Client: Which surface of the target does the binder cover?

Consultant: A mostly helical face of bacterial diacylglyceryl transferase, with hydrophobic side chains bordered by polar and charged ones. All structures and binding effects here are computed, not measured.

Client: The target sequence is: MSMHAETMDEVLNPLDQVEEVLAAHDWVFDRMTNDELMVEVAGKSGSYRLFFIWQADMNAMQFCCQYELYIPKDKHQSAGIALMTINENLWMGHFDLPRDSGVPSFRHTCLFRGFGNVSFAEHIEDMMDISLAQCERYYPVFHLLAAANDANDASLSLALMETAGES

The starting 87-residue minibinder is: MSRRRRRITINLNVDDIDPEMEVLKVIEFVLNYPENAGDDPELIEALKQLLKSLFPDYDVTLTVETEVGDGEKEIRIVIEIRKRKER

What does E42->A do to the binder?

Consultant: Binder E42, in the helix, touches target N89 and forms a salt bridge with target R137. The mutation is predicted to be strongly beneficial. A42 still meets N89, and the binder shifts, bringing its F29 against target Y139 and H143, and its L31 against P140. That packing probably outweighs the lost salt bridges, here and at binder E22. This mutant becomes the template, the best design so far, on which new mutants are built.

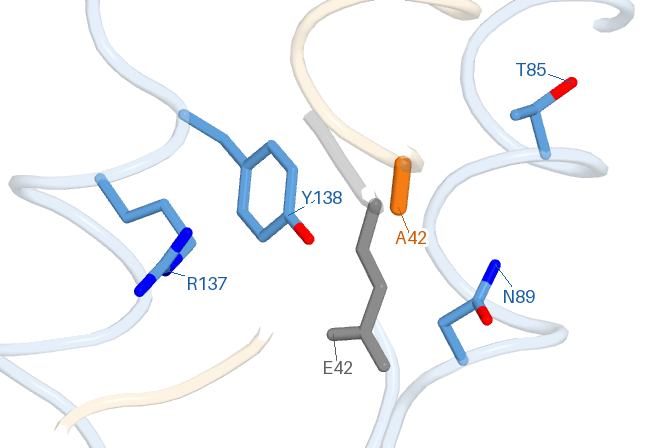
E42->A, old side chain gray and new orange, with target T85, N89, R137 and Y138 in blue. Only one of the repeated predictions is pictured each time, with dashes for its possible hydrogen bonds; a bond that most other predictions lack is treated as absent in the text.

Client: And N32->Q, where the binder's second strand grazes target K44?

Consultant: The calculation disfavors it. Q32 hydrogen-bonds to target H143, but in a different binding arrangement, which may cost more than the bond provides.

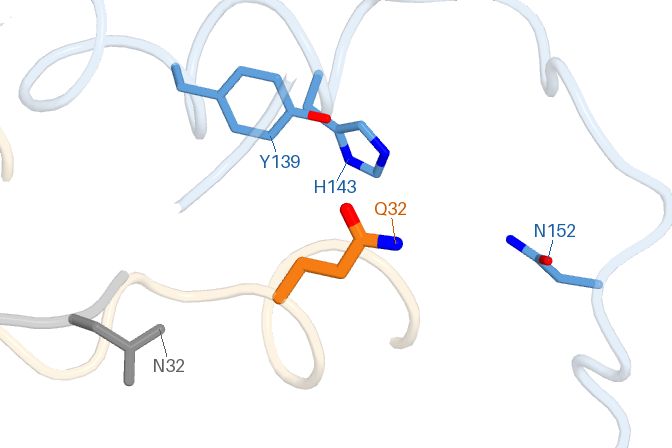
N32->Q with target Y139, H143 and N152.

Client: What about A37->E, in a loop lightly touching target R137?

Consultant: It is predicted to be neutral, so the template stays. E37 only brushes target A133 and R137, apparently too loosely for its charge to help.

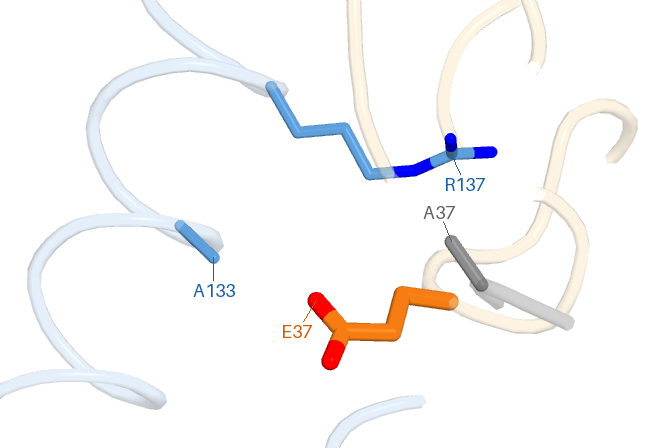
A37->E with target A133 and R137.

Client: How does E74->L fare, at a fourth-strand position without lasting target contact?

Consultant: The prediction is neutral, and it is not kept. Leucine doesn't engage the target either.

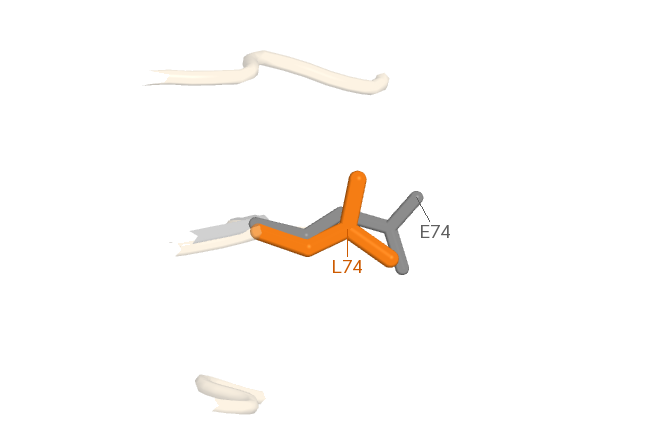
E74->L, with no target residue nearby.

Client: Suppose Y33->H, L51->F, L54->Y and R76->T come together?

Consultant: Binder Y33 rests on target R137, L51 grazes L144, and L54 lies against K75, L144 and A148, while R76 has no steady partner. The combination is strongly disfavored by the calculation, and the binder cannot be placed reliably. Larger rings on the helix may crowd the interface, but no single mutation can be blamed.

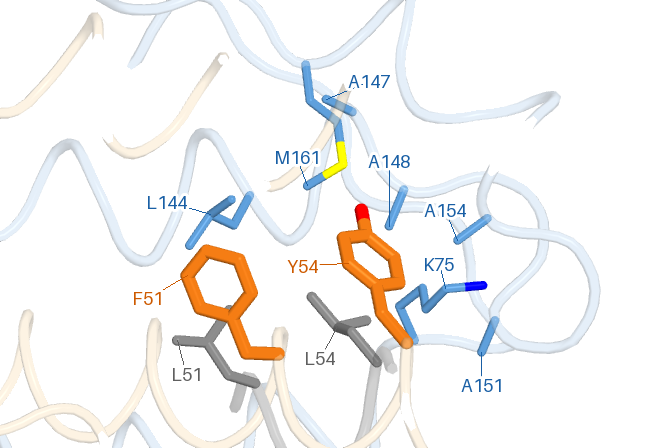
L54->Y and L51->F overlaid on the template's pose, with target K75, L144 and A148.

Client: What of F55->M, in a loop brushing target A151?

Consultant: It is predicted to be highly deleterious. The binder sits differently, and M55 holds no contact. The ring's faint original contact doesn't explain so large an effect.

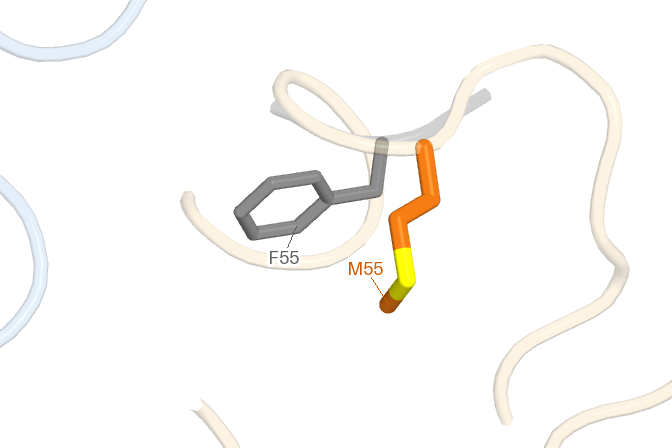
F55->M, with no target residue nearby.

Client: And A37->L, replacing the alanine that grazes target R137?

Consultant: The calculation strongly disfavors it. The binder docks differently, leaving L37 without a partner. Since glutamate is tolerated, the trouble may be leucine's hydrophobicity or branching rather than size alone.

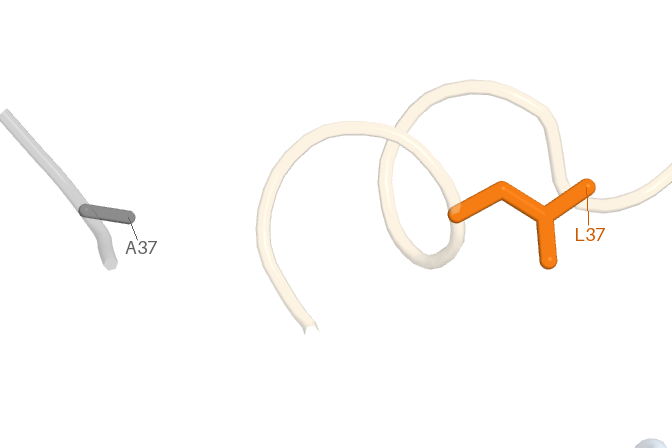
A37->L, with no target residue nearby.

Client: What happens with F29->L? That second-strand ring lies against target Y139, P140, H143 and L144.

Consultant: This is predicted to be deleterious. The pose changes, and leucine retains only L144. A broad aromatic face probably spans this patch in a way leucine cannot.

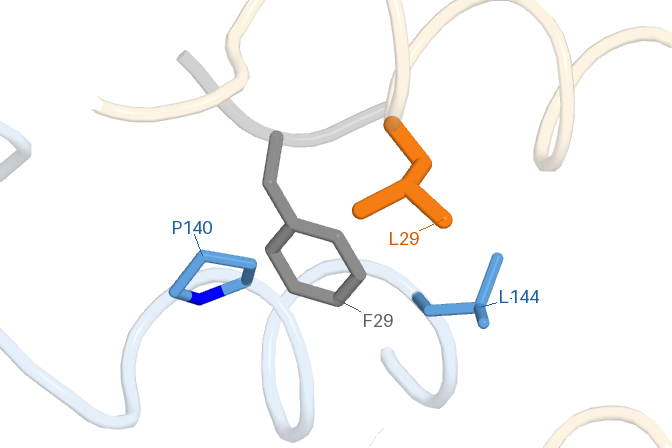
F29->L with target P140 and L144.

Client: How about L43->K, Q49->M, S53->Y and Y58->I?

Consultant: On the binder helix, L43 meets target Y138, Q49 touches I81 and hydrogen-bonds to T85, and S53 hydrogen-bonds to S78. Binder Y58 skims target A151, N152 and D153. The set is predicted to be strongly deleterious, and no dependable pose emerges. Charge at a hydrophobic contact and a ring replacing a small serine are plausible causes, though neither is isolated.

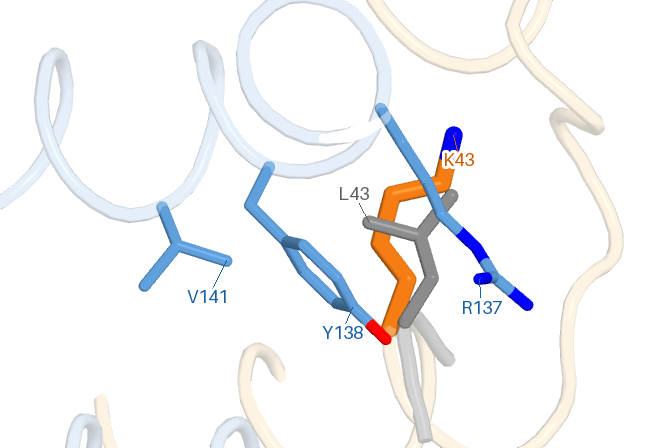
L43->K with target R137, Y138 and V141.

Client: And K25->P, Q49->A, D57->Y and Y58->I?

Consultant: Binder K25 grazes target L158 and M161, D57 has no stable contact, and Q49 and Y58 sit as just described. This mutant is heavily disfavored by the calculation. The binder shifts, P25 meets target S157, A49 loses the T85 hydrogen bond, and Y57 and I58 lack partners. Proline may also distort the strand, but the effects are entangled.

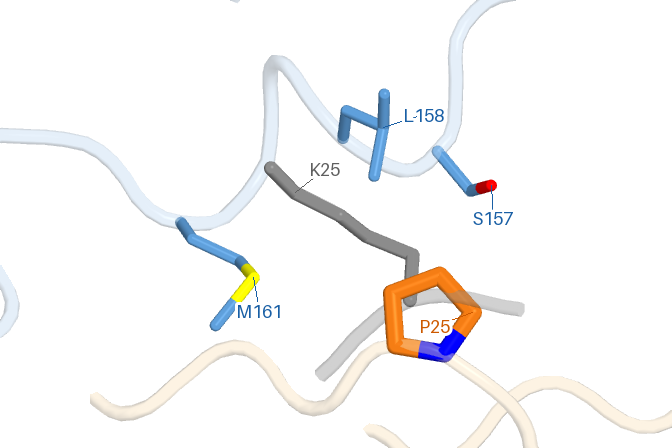
K25->P with target S157, L158 and M161.

Client: What does Y58->W do alone, where the loop skims target A151, N152 and D153?

Consultant: The prediction is strongly deleterious. W58 has no lasting contact, and the binder lies differently. Tyrosine may help shape the loop, though its light contacts leave the cause unclear.

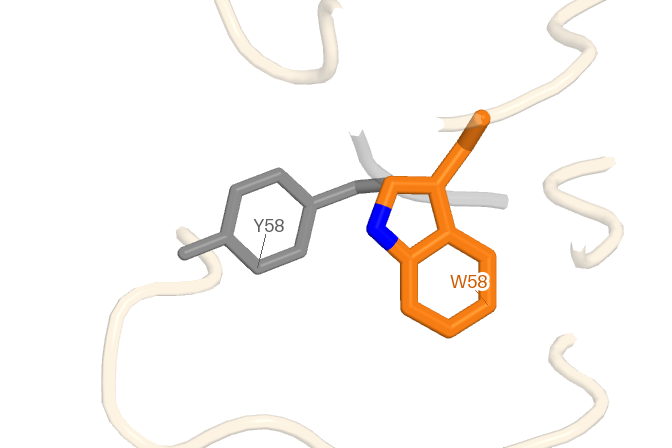
Y58->W, with no target residue nearby.

Client: What about A46->G, L47->F, F55->V and D57->E?

Consultant: Binder A46 sits against target T85 and I86, and L47 against P140 and V141. F55 brushes target A151, and D57 is free. The calculation strongly disfavors the set and finds no trustworthy placement. Glycine could loosen the helix and phenylalanine overfill its site, but the loop mutations may contribute too.

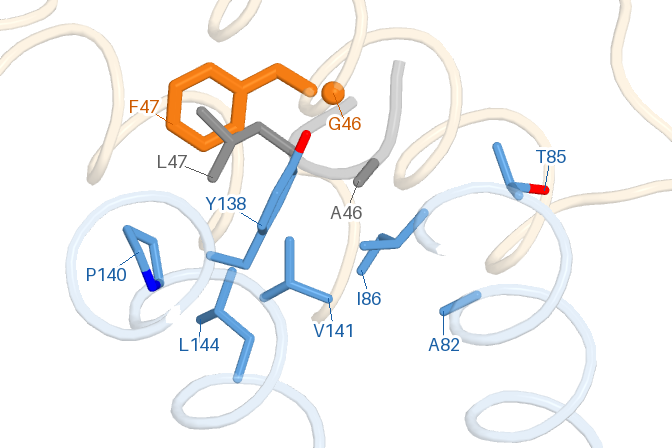
L47->F and A46->G with target T85, I86, P140 and V141.

Client: And L50->I, where the helix meets target S78, V141, L144 and L145?

Consultant: It is predicted to be beneficial. I50 keeps the hydrophobic partners and drops S78, while binder A46 gains target V141. Isoleucine branches nearer the backbone, which may seat the helix more snugly. This mutant is now the template.

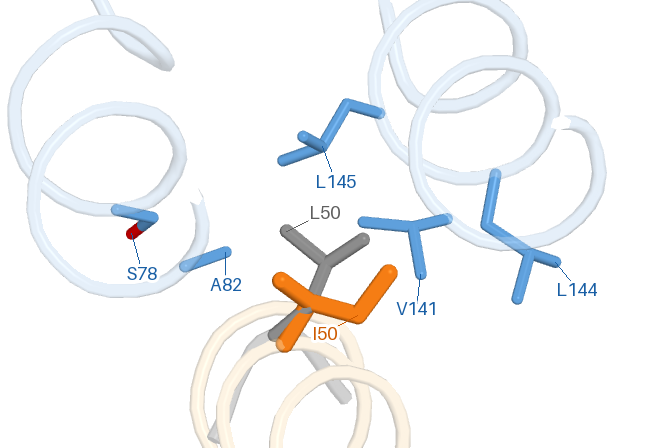
L50->I with target S78, V141, L144 and L145.

Client: How do L31->E, Q49->H, L51->V and F55->L fare?

Consultant: In this template, L31 rests on target R137 and P140, Q49 hydrogen-bonds to T85, L51 grazes L144, and F55 has no steady partner. Together the mutations are predicted to be highly deleterious. E31 disengages, H49 meets target I81, and contacts at binder positions 51 and 55 are unchanged. The binder shifts, and its I27, F29 and Y33 lose contacts, so the new charge may unsettle the strand, though it isn't tested alone.

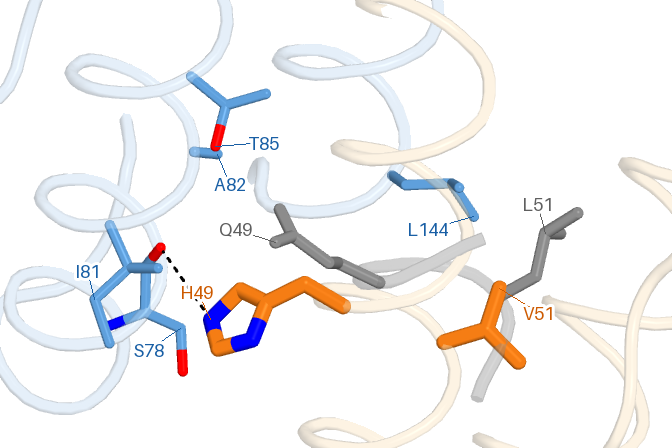
Q49->H and L51->V with target I81, T85 and L144.

Client: What does N32->Q do on this template, where N32 still grazes target K44?

Consultant: Here the calculation strongly disfavors it. Q32 brushes target Y139 and H143, and a shift takes binder F29 off H143 and L31 off P140. On both templates, the longer amide seems to draw the strand out of position.

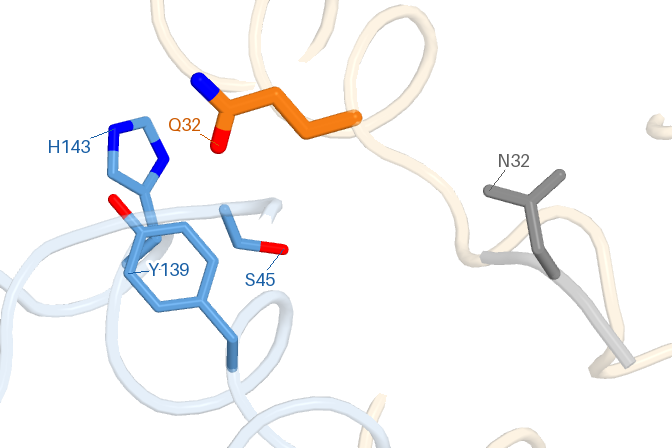
N32->Q with target S45, Y139 and H143.

Client: And M21->A, at a loop position with no stable target contact?

Consultant: It is predicted to be neutral. Alanine is equally uninvolved, and the template stands.

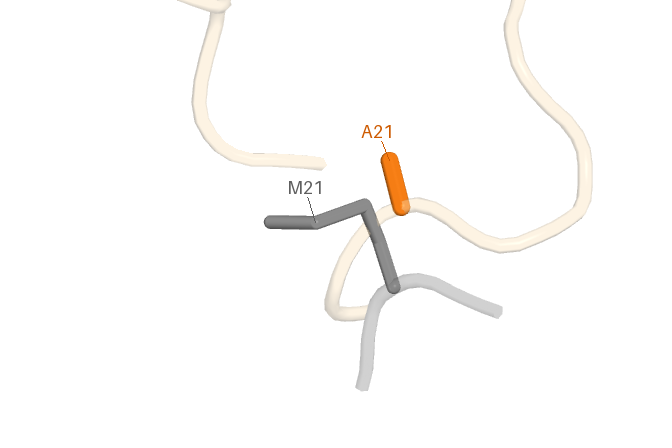
M21->A, with no target residue nearby.

Client: What about Y33->L, A42->E, I50->L and E86->R?

Consultant: Binder Y33 touches target R137, A42 touches N89, and I50 meets V141, L144 and L145, while E86 has no partner. The prediction is strongly deleterious, with no reliable pose. Undoing both earlier gains is a likely cause, although the mutations aren't separated.

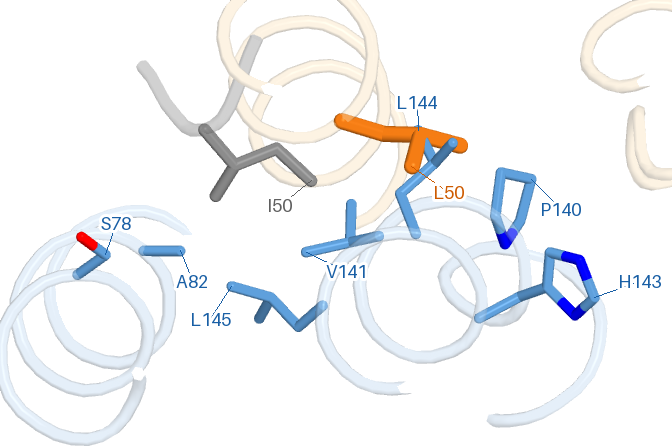
I50->L overlaid on the template's pose, with target V141, L144 and L145.

Client: And Y33->L, P34->D, A37->G and Q49->N?

Consultant: Binder Y33 rests on target R137, A37 grazes it, P34 is free, and Q49 hydrogen-bonds to target T85. The calculation favors this mutant, which becomes the template. L33 keeps R137, D34 and G37 lack steady contacts, and N49 only brushes target I81 and T85. Binder E35 gains a salt bridge to R137, although binder K73 brings a positive charge near it. The loop may rearrange to present E35, but no one mutation earns the credit.

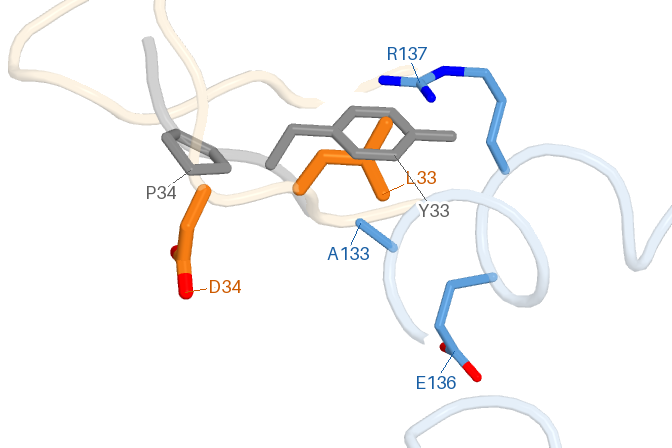
Y33->L and P34->D with target A133, E136 and R137.

Client: Which design is best overall?

Consultant: That one, carrying Y33->L, P34->D, A37->G, E42->A, Q49->N and L50->I. The calculation strongly favors it over the start and models its interface confidently. Its sequence is: MSRRRRRITINLNVDDIDPEMEVLKVIEFVLNLDENGGDDPALIEALKNILKSLFPDYDVTLTVETEVGDGEKEIRIVIEIRKRKER

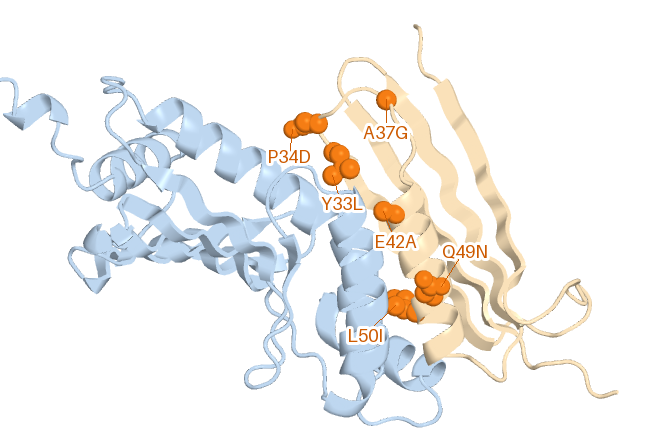
The final complex, target pale blue and binder pale orange, with side chains that differ from the start as orange spheres.

Client: So what does this target want from a binder?

Consultant: The predictions favor hydrophobic cover over target P140, V141, L144 and L145. The binder's strand supplies aromatic F29 flanked by aliphatic I27 and L31, and its helix supplies L47, I50 and L54, with L43 on target Y138. Small alanines at binder positions 42 and 46 fit beside target N89 and I86. At the rim, binder S53 hydrogen-bonds to target S78, and acidic E35 and D40 pair with target R137. Among these, only positions 29, 42 and 50 are tested singly.

The predictions argue against glutamate at binder position 42, leucine at 29 or 37, glutamine at 32, methionine at 55 and tryptophan at 58. Less certainly, since those mutations come in groups, they also disfavor adding charge or bulky rings within the hydrophobic interface.